# Side-chain substitutions in a minibinder against EvbL

The surface of EvbL covered by the binder is mostly helical, with a few adjoining loops, and mixes aromatic side chains with polar and positively charged ones. EvbL is an Actinomycetes protein, and the sequence used may represent one domain of it. The binder has 94 residues and four helices. All structures and outcomes described here are computed, not measured, with each design judged at its predicted interface.

Target sequence: MSVPAAVKSEIQNIGGAFMFSRETKAFGASTGVDGFIGPYTRGRGGVLGDVDADVVTAAFGFFEPATVRAAWESVSMPPAEAASGYLAACRDFGRRKLAGFDSAERLAELLQTVVDDADVAGVSLFAGWRALPSAPDAPGQVLQLIHCLRELRGGVHLIAVRSVGLAPFEAVLIGGSPLADGPTQARRFGWGDRVDSTEVTVAMRQRWDAAEALTDELIAPAFAGLDEAAGKELVTLLQEAHATVFTR

Starting binder: DEEEEEKLEELKEGIKEVLEAGYMDYDNITPEEYKKSIVLYLKLVIDDYGAEDAEDVIREVFEEKKEEIGDEAIEHLEKILKELIEYAEEVMEE

The predicted pose of the binder on its target:
Amino acid sequence: MSVPAAVKSEIQNIGGAFMFSRETKAFGASTGVDGFIGPYTRGRGGVLGDVDADVVTAAFGFFEPATVRAAWESVSMPPAEAASGYLAACRDFGRRKLAGFDSAERLAELLQTVVDDADVAGVSLFAGWRALPSAPDAPGQVLQLIHCLRELRGGVHLIAVRSVGLAPFEAVLIGGSPLADGPTQARRFGWGDRVDSTEVTVAMRQRWDAAEALTDELIAPAFAGLDEAAGKELVTLLQEAHATVFTR
Amino acid sequence: DEEEEEKLEELKEGIKEVLEAGYMDYDNITPEEYKKSIVLYLKLVIDDYGAEDAEDVIREVFEEKKEEIGDEAIEHLEKILKELIEYAEEVMEE
Repeated sequence: MSVPAAVKSEIQNIGGAFMFSRETKAFGASTGVDGFIGPYTRGRGGVLGDVDADVVTAAFGFFEPATVRAAWESVSMPPAEAASGYLAACRDFGRRKLAGFDSAERLAELLQTVVDDADVAGVSLFAGWRALPSAPDAPGQVLQLIHCLRELRGGVHLIAVRSVGLAPFEAVLIGGSPLADGPTQARRFGWGDRVDSTEVTVAMRQRWDAAEALTDELIAPAFAGLDEAAGKELVTLLQEAHATVFTR
Repeated sequence: DEEEEEKLEELKEGIKEVLEAGYMDYDNITPEEYKKSIVLYLKLVIDDYGAEDAEDVIREVFEEKKEEIGDEAIEHLEKILKELIEYAEEVMEE
């Protein structure tokens, strides 16, 4: 199993946990806007700067444009301030959950190598998040770098989906989720008007499968700077960090 | 008291956010892997906002969610519910 495939779940889970953490909810409250999507959009997208909502939509990829516009415009906190606050929440989550994780410094070194080697072409959220200053402490740095890698994978996935001839809406309609079939998930993302008029064909499903495989291929070069031993070490340390984050 | 009521509201909101959050990363994992990730996130929410009286809140949110999802997803939702209730009980016993 390749290193990027072996660590995908740990990076997804740890970074996802940050998004639902009490630190992130405190950031949301600081915006003065109720609900998840507004603070999420402004905090995550703040690195893009003071831009039109269509730029945020382009970077987010899979959300319906009017939904993104409403969320982006609902928060008056300046984008740079929101990015800084979201980053602070990310670092604080890491400090809390990885406080006793002795290998945090080594894990940060390995993750930094991967982030530094990644190409920013076509992945603007990754580029913006990578450009922010590193946390001065290893636990905060680990979470910051995990967030960068989630943005890298998300951006690469959007490139793969578009490369195989699928629109973002079609990818959502095909992919769905374990809790909702594709049509239901597409309605949640704001695509309801198009769901009943779009048929998912065998050819579309084949394109989706190809996009999934292409995503793995496109992210792999970022890991090429790790030799075999460092790659195995990264896998082990991410498994240990995952266990630490999700232990009470 | 007022602080306990605030924690229960935060728990309810947190559970809804996890179940409703839009998700580029979910396209790359199997339904079984995604189910495990969701459970991890929901356990974190329980840890952050409290396990006391959590069963009633968790059931309320899941009943609302069942009205929004198709029949195929209900089985997964019921398994997640059972696991979360067991987890909340374990937290209370500690």

Each step makes one or more substitutions in the template, the best design up to that point.

## Helix 4 and the target's Pro178 loop

Step 1, Ala73Trp, ranks worse than the starting design, which remains the template. The binder's alanine only grazes the target's Pro178, Leu179 and Ala180, and tryptophan, for all its size, merely brushes Pro178. The large ring apparently finds no pocket to fill. Elsewhere the binder's Met24 and Asp25 gain contacts, so the contacts do not fully explain the decline.

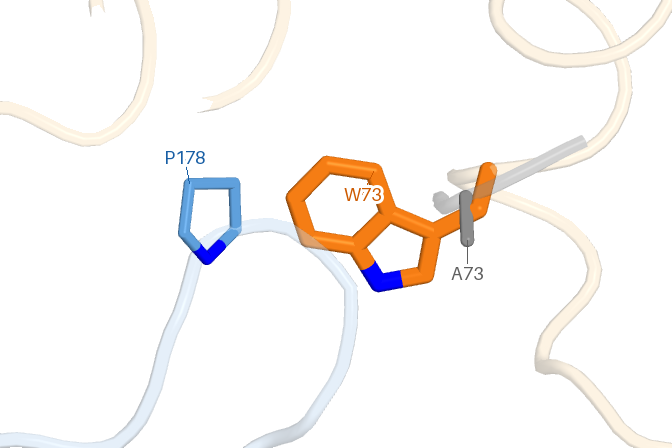
Ala73Trp beside the target's Pro178, with the old side chain gray, the new one orange and target residues blue, as in every close-up. Only one of the repeated predictions is pictured each time, with dashes for its possible hydrogen bonds; some don't hold up in repeat predictions, and the text doesn't count them.

## Helices 1 and 2 and their connecting loop

Step 2, Asp25Gln + Ser37Leu, comes out far behind in the prediction and is dropped. Binder position 25, at the end of helix 1, trades a salt bridge with the target's Arg150 for packing against Phe62. In helix 2, leucine still touches the target's Asn13 but cannot make serine's hydrogen bond to it. The binder's Leu40 and Leu44 also lose contact with the target's Asn13 and Phe93, respectively. This suggests that helix 2 sits less well, although either substitution could be responsible.

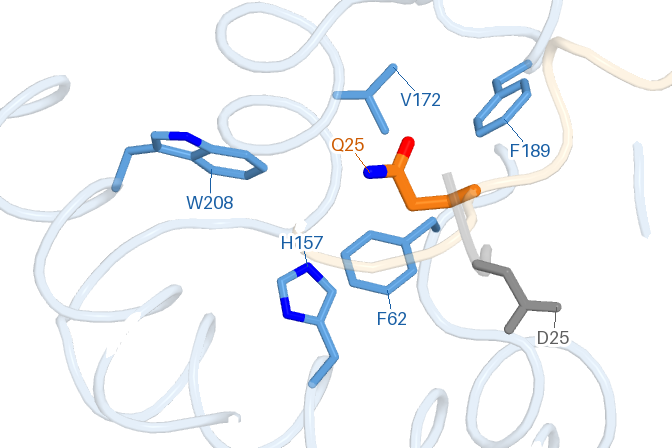
Asp25Gln, with target residues including Phe62, His157 and Phe189.

In step 3, Asn28Ser + Tyr34Met + Leu40Met + Asp48Tyr ranks far worse and is discarded. The variant cannot be placed reliably on EvbL, so only the old contacts can be described. The binder's Asn28 touches the target's Lys8, Tyr34 lies against Ser177 and Pro178, and Leu40 against Asn13 and Phe246. The binder's Asp48 forms a salt bridge with the target's Arg96 and a hydrogen bond to the backbone of Arg22. Removing an acid from between arginines is plausibly costly, but its share is unknown.

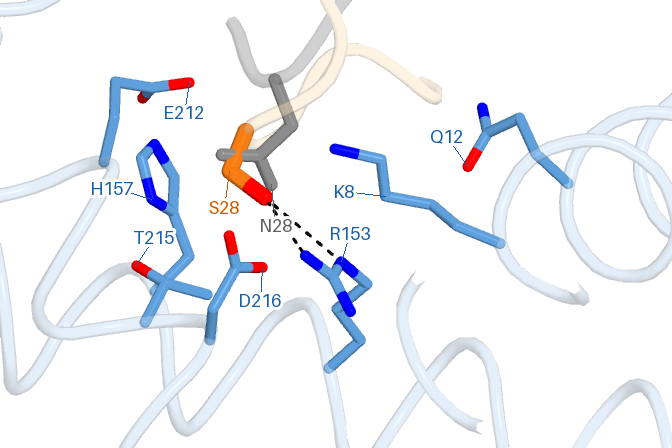
Asn28Ser, with target residues including Lys8, Gln12, Arg153 and His157.

Step 4, Met24Ile + Asp27Tyr + Pro31Tyr + Asp48Glu, ranks about level, leaving the template unchanged. The binder's Ile24 reaches the target's Phe36, Tyr40, Phe63 and Phe189, where methionine has no stable partner. Binder position 27 moves from the target's His157 to Gln12, while position 31 stays on Pro178. Glutamate at binder position 48 gives up the hydrogen bond to the target's Arg22 backbone but forms salt bridges with both Arg22 and Arg96. The added aromatic contacts bring no net gain in this combination.

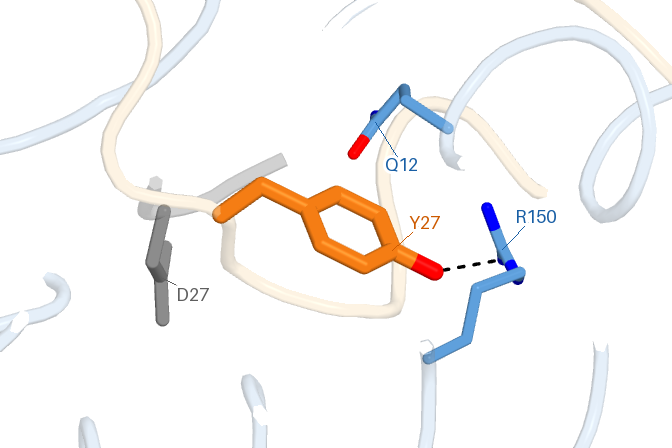
Asp27Tyr, with the target's Gln12 and Arg150.

With step 5, Asn28Asp + Tyr41Ala + Tyr49Gly + Glu68Ala, the design falls far behind and is not kept. Again the prediction yields no trustworthy arrangement of the complex. In the template, the binder's Tyr41 covers the target's Asn13, Gly16, Ala17 and Phe20, and its Tyr49 rests on Arg22 and Lys25. The binder's Asn28 meets the target's Lys8, and Glu68 is only marginally near Arg188. Stripping away both rings probably removes much of helix 2's packing, and glycine may also weaken the helix, but no substitution is tested alone.

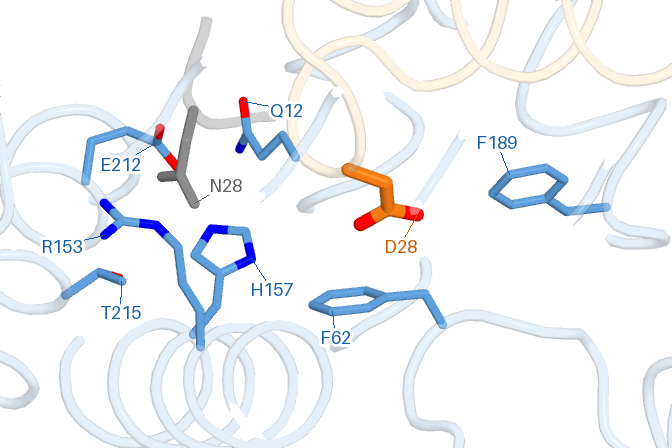
Asn28Asp, with target residues including Gln12, Arg153 and His157.

## Helix 1 and the surface around the target's Phe20

Step 6, Asp25Leu, ranks better and becomes the template. The binder loses its salt bridge with the target's Arg150, and leucine instead packs against Met19 and Phe20. The binder's Asn28 also gains contact with the target's Arg153. Because this substitution is made alone, the gain belongs to it, most likely because a nonpolar side chain suits these neighbors better than a charge that is costly to bury. Loss of the same salt bridge is therefore unlikely, by itself, to explain step 2.

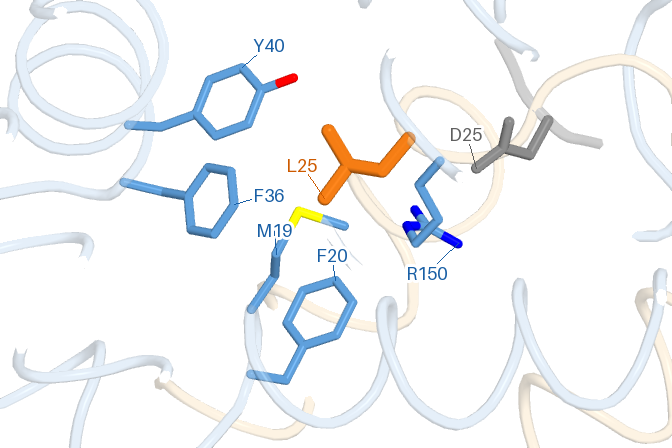
Asp25Leu among the target's Met19, Phe20, Phe36, Tyr40 and Arg150.

Step 7, Ala21Tyr + Tyr26Met, comes out ahead, and both substitutions are carried forward. The binder's Tyr21 meets the same target residues as alanine, Phe20 and Phe36, presumably covering more of their rings. Flexible methionine at binder position 26 settles against the target's Gln12, whereas tyrosine has no lasting contact. The binder's Glu20 additionally gains a salt bridge with the target's Arg188. The credit cannot be divided between the two substitutions.

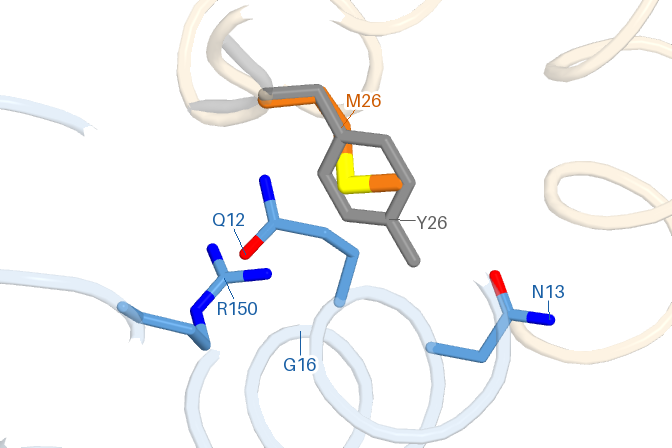
Tyr26Met, with the target's Gln12, Asn13, Gly16 and Arg150.

Glu17Asp + Ala21's replacement are revisited in step 8, where Glu17Asp + Tyr21Phe leaves the ranking essentially unchanged and is not adopted. Both binder positions still contact the target's Phe20 and Phe36, although the shorter aspartate loses the salt bridge with Lys25. Neither that bridge nor the tyrosine hydroxyl appears essential.

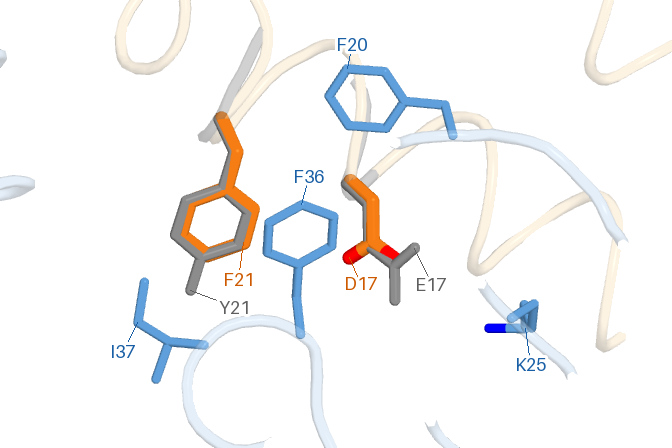
Glu17Asp + Tyr21Phe, with the target's Phe20, Lys25, Phe36 and Ile37.

## Contacts around the target's Lys25

Step 9, Glu17Gln + Tyr49Lys + Glu68Val + His76Tyr, finishes roughly even with the template, which is retained. The binder's Gln17 keeps its packing on the target's Phe20 and Phe36 but has no charge to pair with Lys25, and Lys49 places a like charge near that same target lysine. The binder's Val68 loses a salt bridge that Glu68 makes with the target's Arg188 in this template. Meanwhile, the binder's Tyr76 packs on the target's Pro178 and Leu179, where histidine only skims Leu179. Added packing may offset poorer charge pairing, or all the effects may be small.

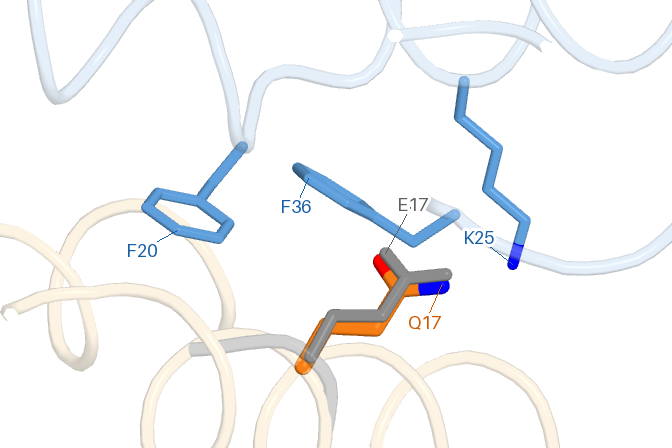
Glu17Gln, with the target's Phe20, Lys25 and Phe36.

For step 10, Glu10Asn, the prediction shows no real difference, and the template stands. The binder's glutamate is only in glancing contact with the target's Lys25, while asparagine packs against it. This peripheral contact seems to matter little.

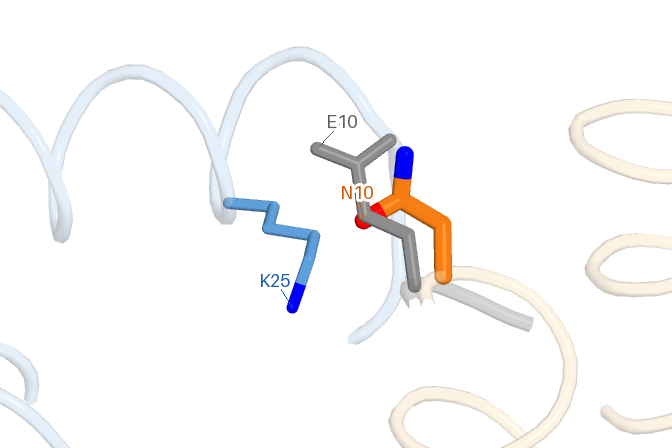
Glu10Asn beside the target's Lys25.

## The connecting loop and the face of helix 2

Step 11, Asp27Ile + Tyr34Gln + Tyr41Phe + Tyr49Trp, ranks better, and the whole set enters the template. Binder position 27 exchanges hydrogen bonds with the target's Gln12 and His157 for nonpolar packing on Phe62 and Phe189, while the binder's Asn28 picks up a hydrogen bond to His157. The binder's Phe41 loses tyrosine's hydrogen bond to the target's Gln12 backbone, but keeps its packing partners and adds Phe246. The binder's Gln34 stays on the target's Pro178, and Trp49 retains Arg22 but leaves Lys25. Better coverage of the target's phenylalanines is a reasonable explanation, though no single substitution can be credited.

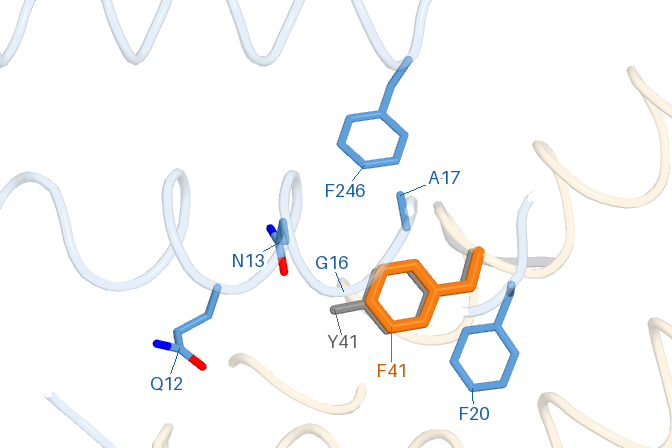
Tyr41Phe, with the target's Gln12, Asn13, Gly16, Ala17, Phe20 and Phe246.

Step 12, Glu17Asp + Thr30Gly, comes out neither ahead nor behind and is set aside. As in step 8, the binder's Asp17 keeps the target's Phe20 and Phe36 and loses the bridge to Lys25. Binder position 30 has no persistent contact with either side chain. Nearby contacts shift, with the binder's Asn28 hydrogen bonding to the target's Gln12 instead of His157, at no evident net cost.

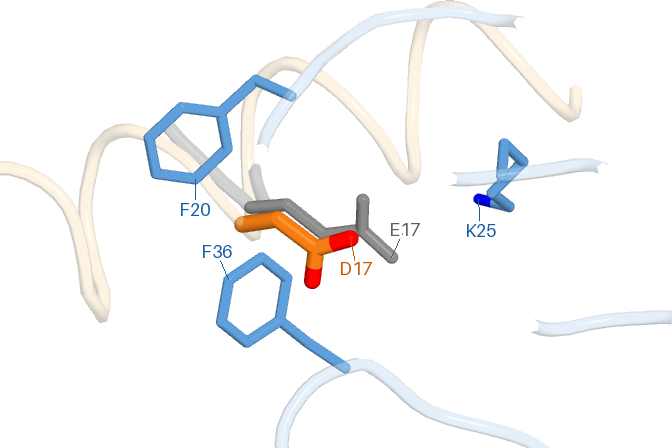
Glu17Asp, with the target's Phe20, Lys25 and Phe36.

## Contacts across the length of the interface

In step 13, Met24Ile + Asp47Glu ranks about the same, so the template is unchanged. The binder's Ile24 packs on the target's Phe63, Arg188 and Phe189, just as methionine now does. The binder's Glu47 still touches the target's Arg248 but moves its salt bridge from that residue to Lys97. Both substitutions preserve side-chain character, which fits the level result.

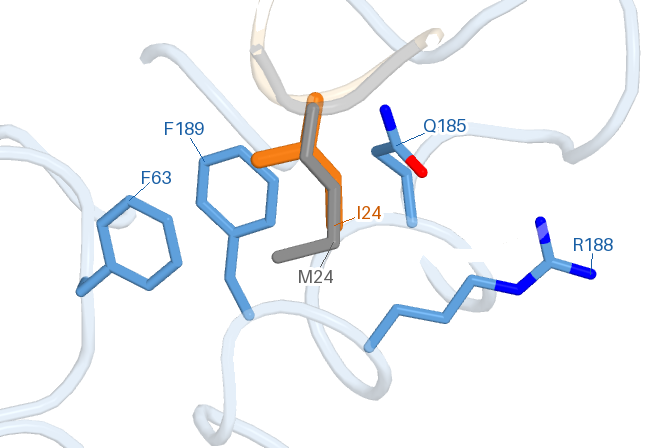
Met24Ile, with the target's Phe63, Gln185, Arg188 and Phe189.

Step 14, Asn28Gly + Tyr87Glu, ranks far worse and is rejected. Glycine at binder position 28 makes a backbone hydrogen bond to the target's Arg153, but loses asparagine's packing on Arg153 and His157 and its hydrogen bond to the histidine. In helix 4, the binder's Glu87 makes no stable contact, despite its complementary charge, where tyrosine packs on the target's Arg248. The binder's Leu25, Ile29 and Pro31 also lose contacts, hinting that glycine loosens the loop, though the loss of the tyrosine could matter as much.

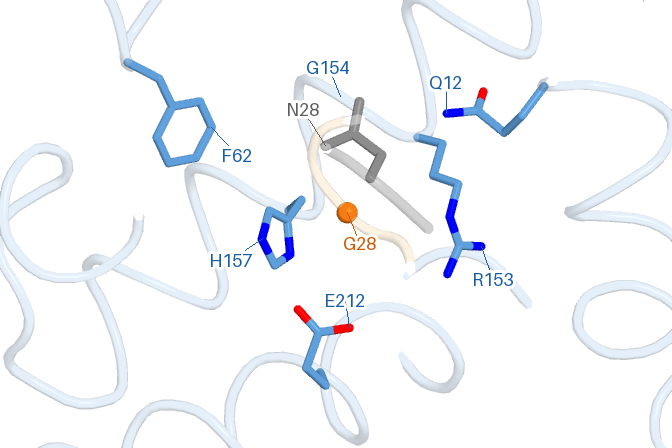
Asn28Gly, with target residues including Arg153, Gly154 and His157.

Step 15, Glu10Lys + Glu13Met + Leu25Ile + Asn28Leu, is on a par with the template and is not carried forward. Binder positions 10 and 13 both lose salt bridges with the target's Lys25. The binder's Ile25 keeps the target's Met19, Phe20 and Tyr40, exchanging Phe36 for Gly16. The binder's Leu28 cannot hydrogen bond to the target's His157 through its side chain, but packs against it and against Gln12, Arg153 and Gly154. Filling this space may matter more than the hydrogen bond.

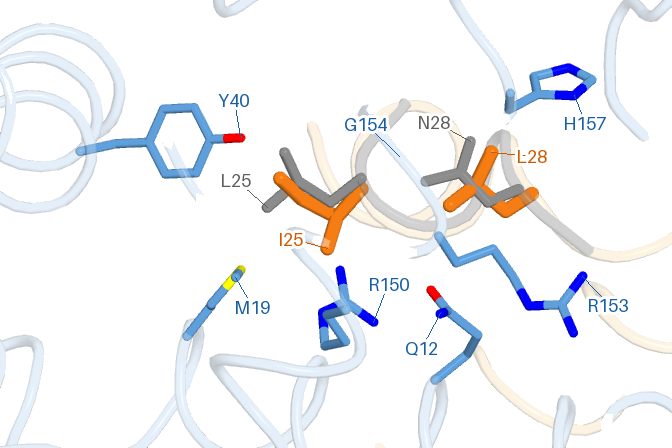
Leu25Ile + Asn28Leu, with target residues including Gln12, Met19, Tyr40, Arg153 and His157.

## The resulting design

The best design is that of step 11, carrying Ala21Tyr + Asp25Leu + Tyr26Met + Asp27Ile + Tyr34Gln + Tyr41Phe + Tyr49Trp. It ranks far better than the start, and its interface is predicted with confidence.

Final binder: DEEEEEKLEELKEGIKEVLEYGYMLMINITPEEQKKSIVLFLKLVIDDWGAEDAEDVIREVFEEKKEEIGDEAIEHLEKILKELIEYAEEVMEE

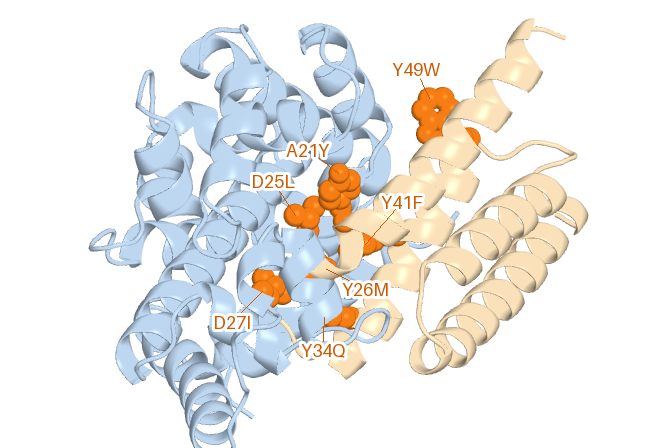
The final complex, with the target pale blue, the binder pale orange and the side chains that differ from the start shown as orange spheres.

## What EvbL favors in a binder

The predictions favor nonpolar coverage of the target's aromatic surface. The clearest evidence is at binder position 25, where leucine on the target's Met19 and Phe20 outranks aspartate paired with Arg150, and isoleucine appears tolerated. Combined substitutions also support aromatic rings at binder positions 21 and 41, around the target's Phe20, isoleucine at 27 against Phe62 and Phe189, and methionine at 26 against Gln12.

Along helix 2, the favored designs keep the binder's Ser37 hydrogen bonded to the target's Asn13, an acid at 48 near Arg96, and a ring at 49 on Arg22. Binder position 28 appears to need a side chain that packs against the target's Arg153 and His157, as asparagine and leucine do. Salt bridges to the target's Lys25 look dispensable.

The predictions disfavor tryptophan at binder position 73. The binder substitutions Ser37Leu, Tyr41Ala, Asp48Tyr, Tyr49Gly and Tyr87Glu, and glycine, serine or aspartate at 28, also warrant caution, although each occurs only alongside other changes in a design that ranks far worse.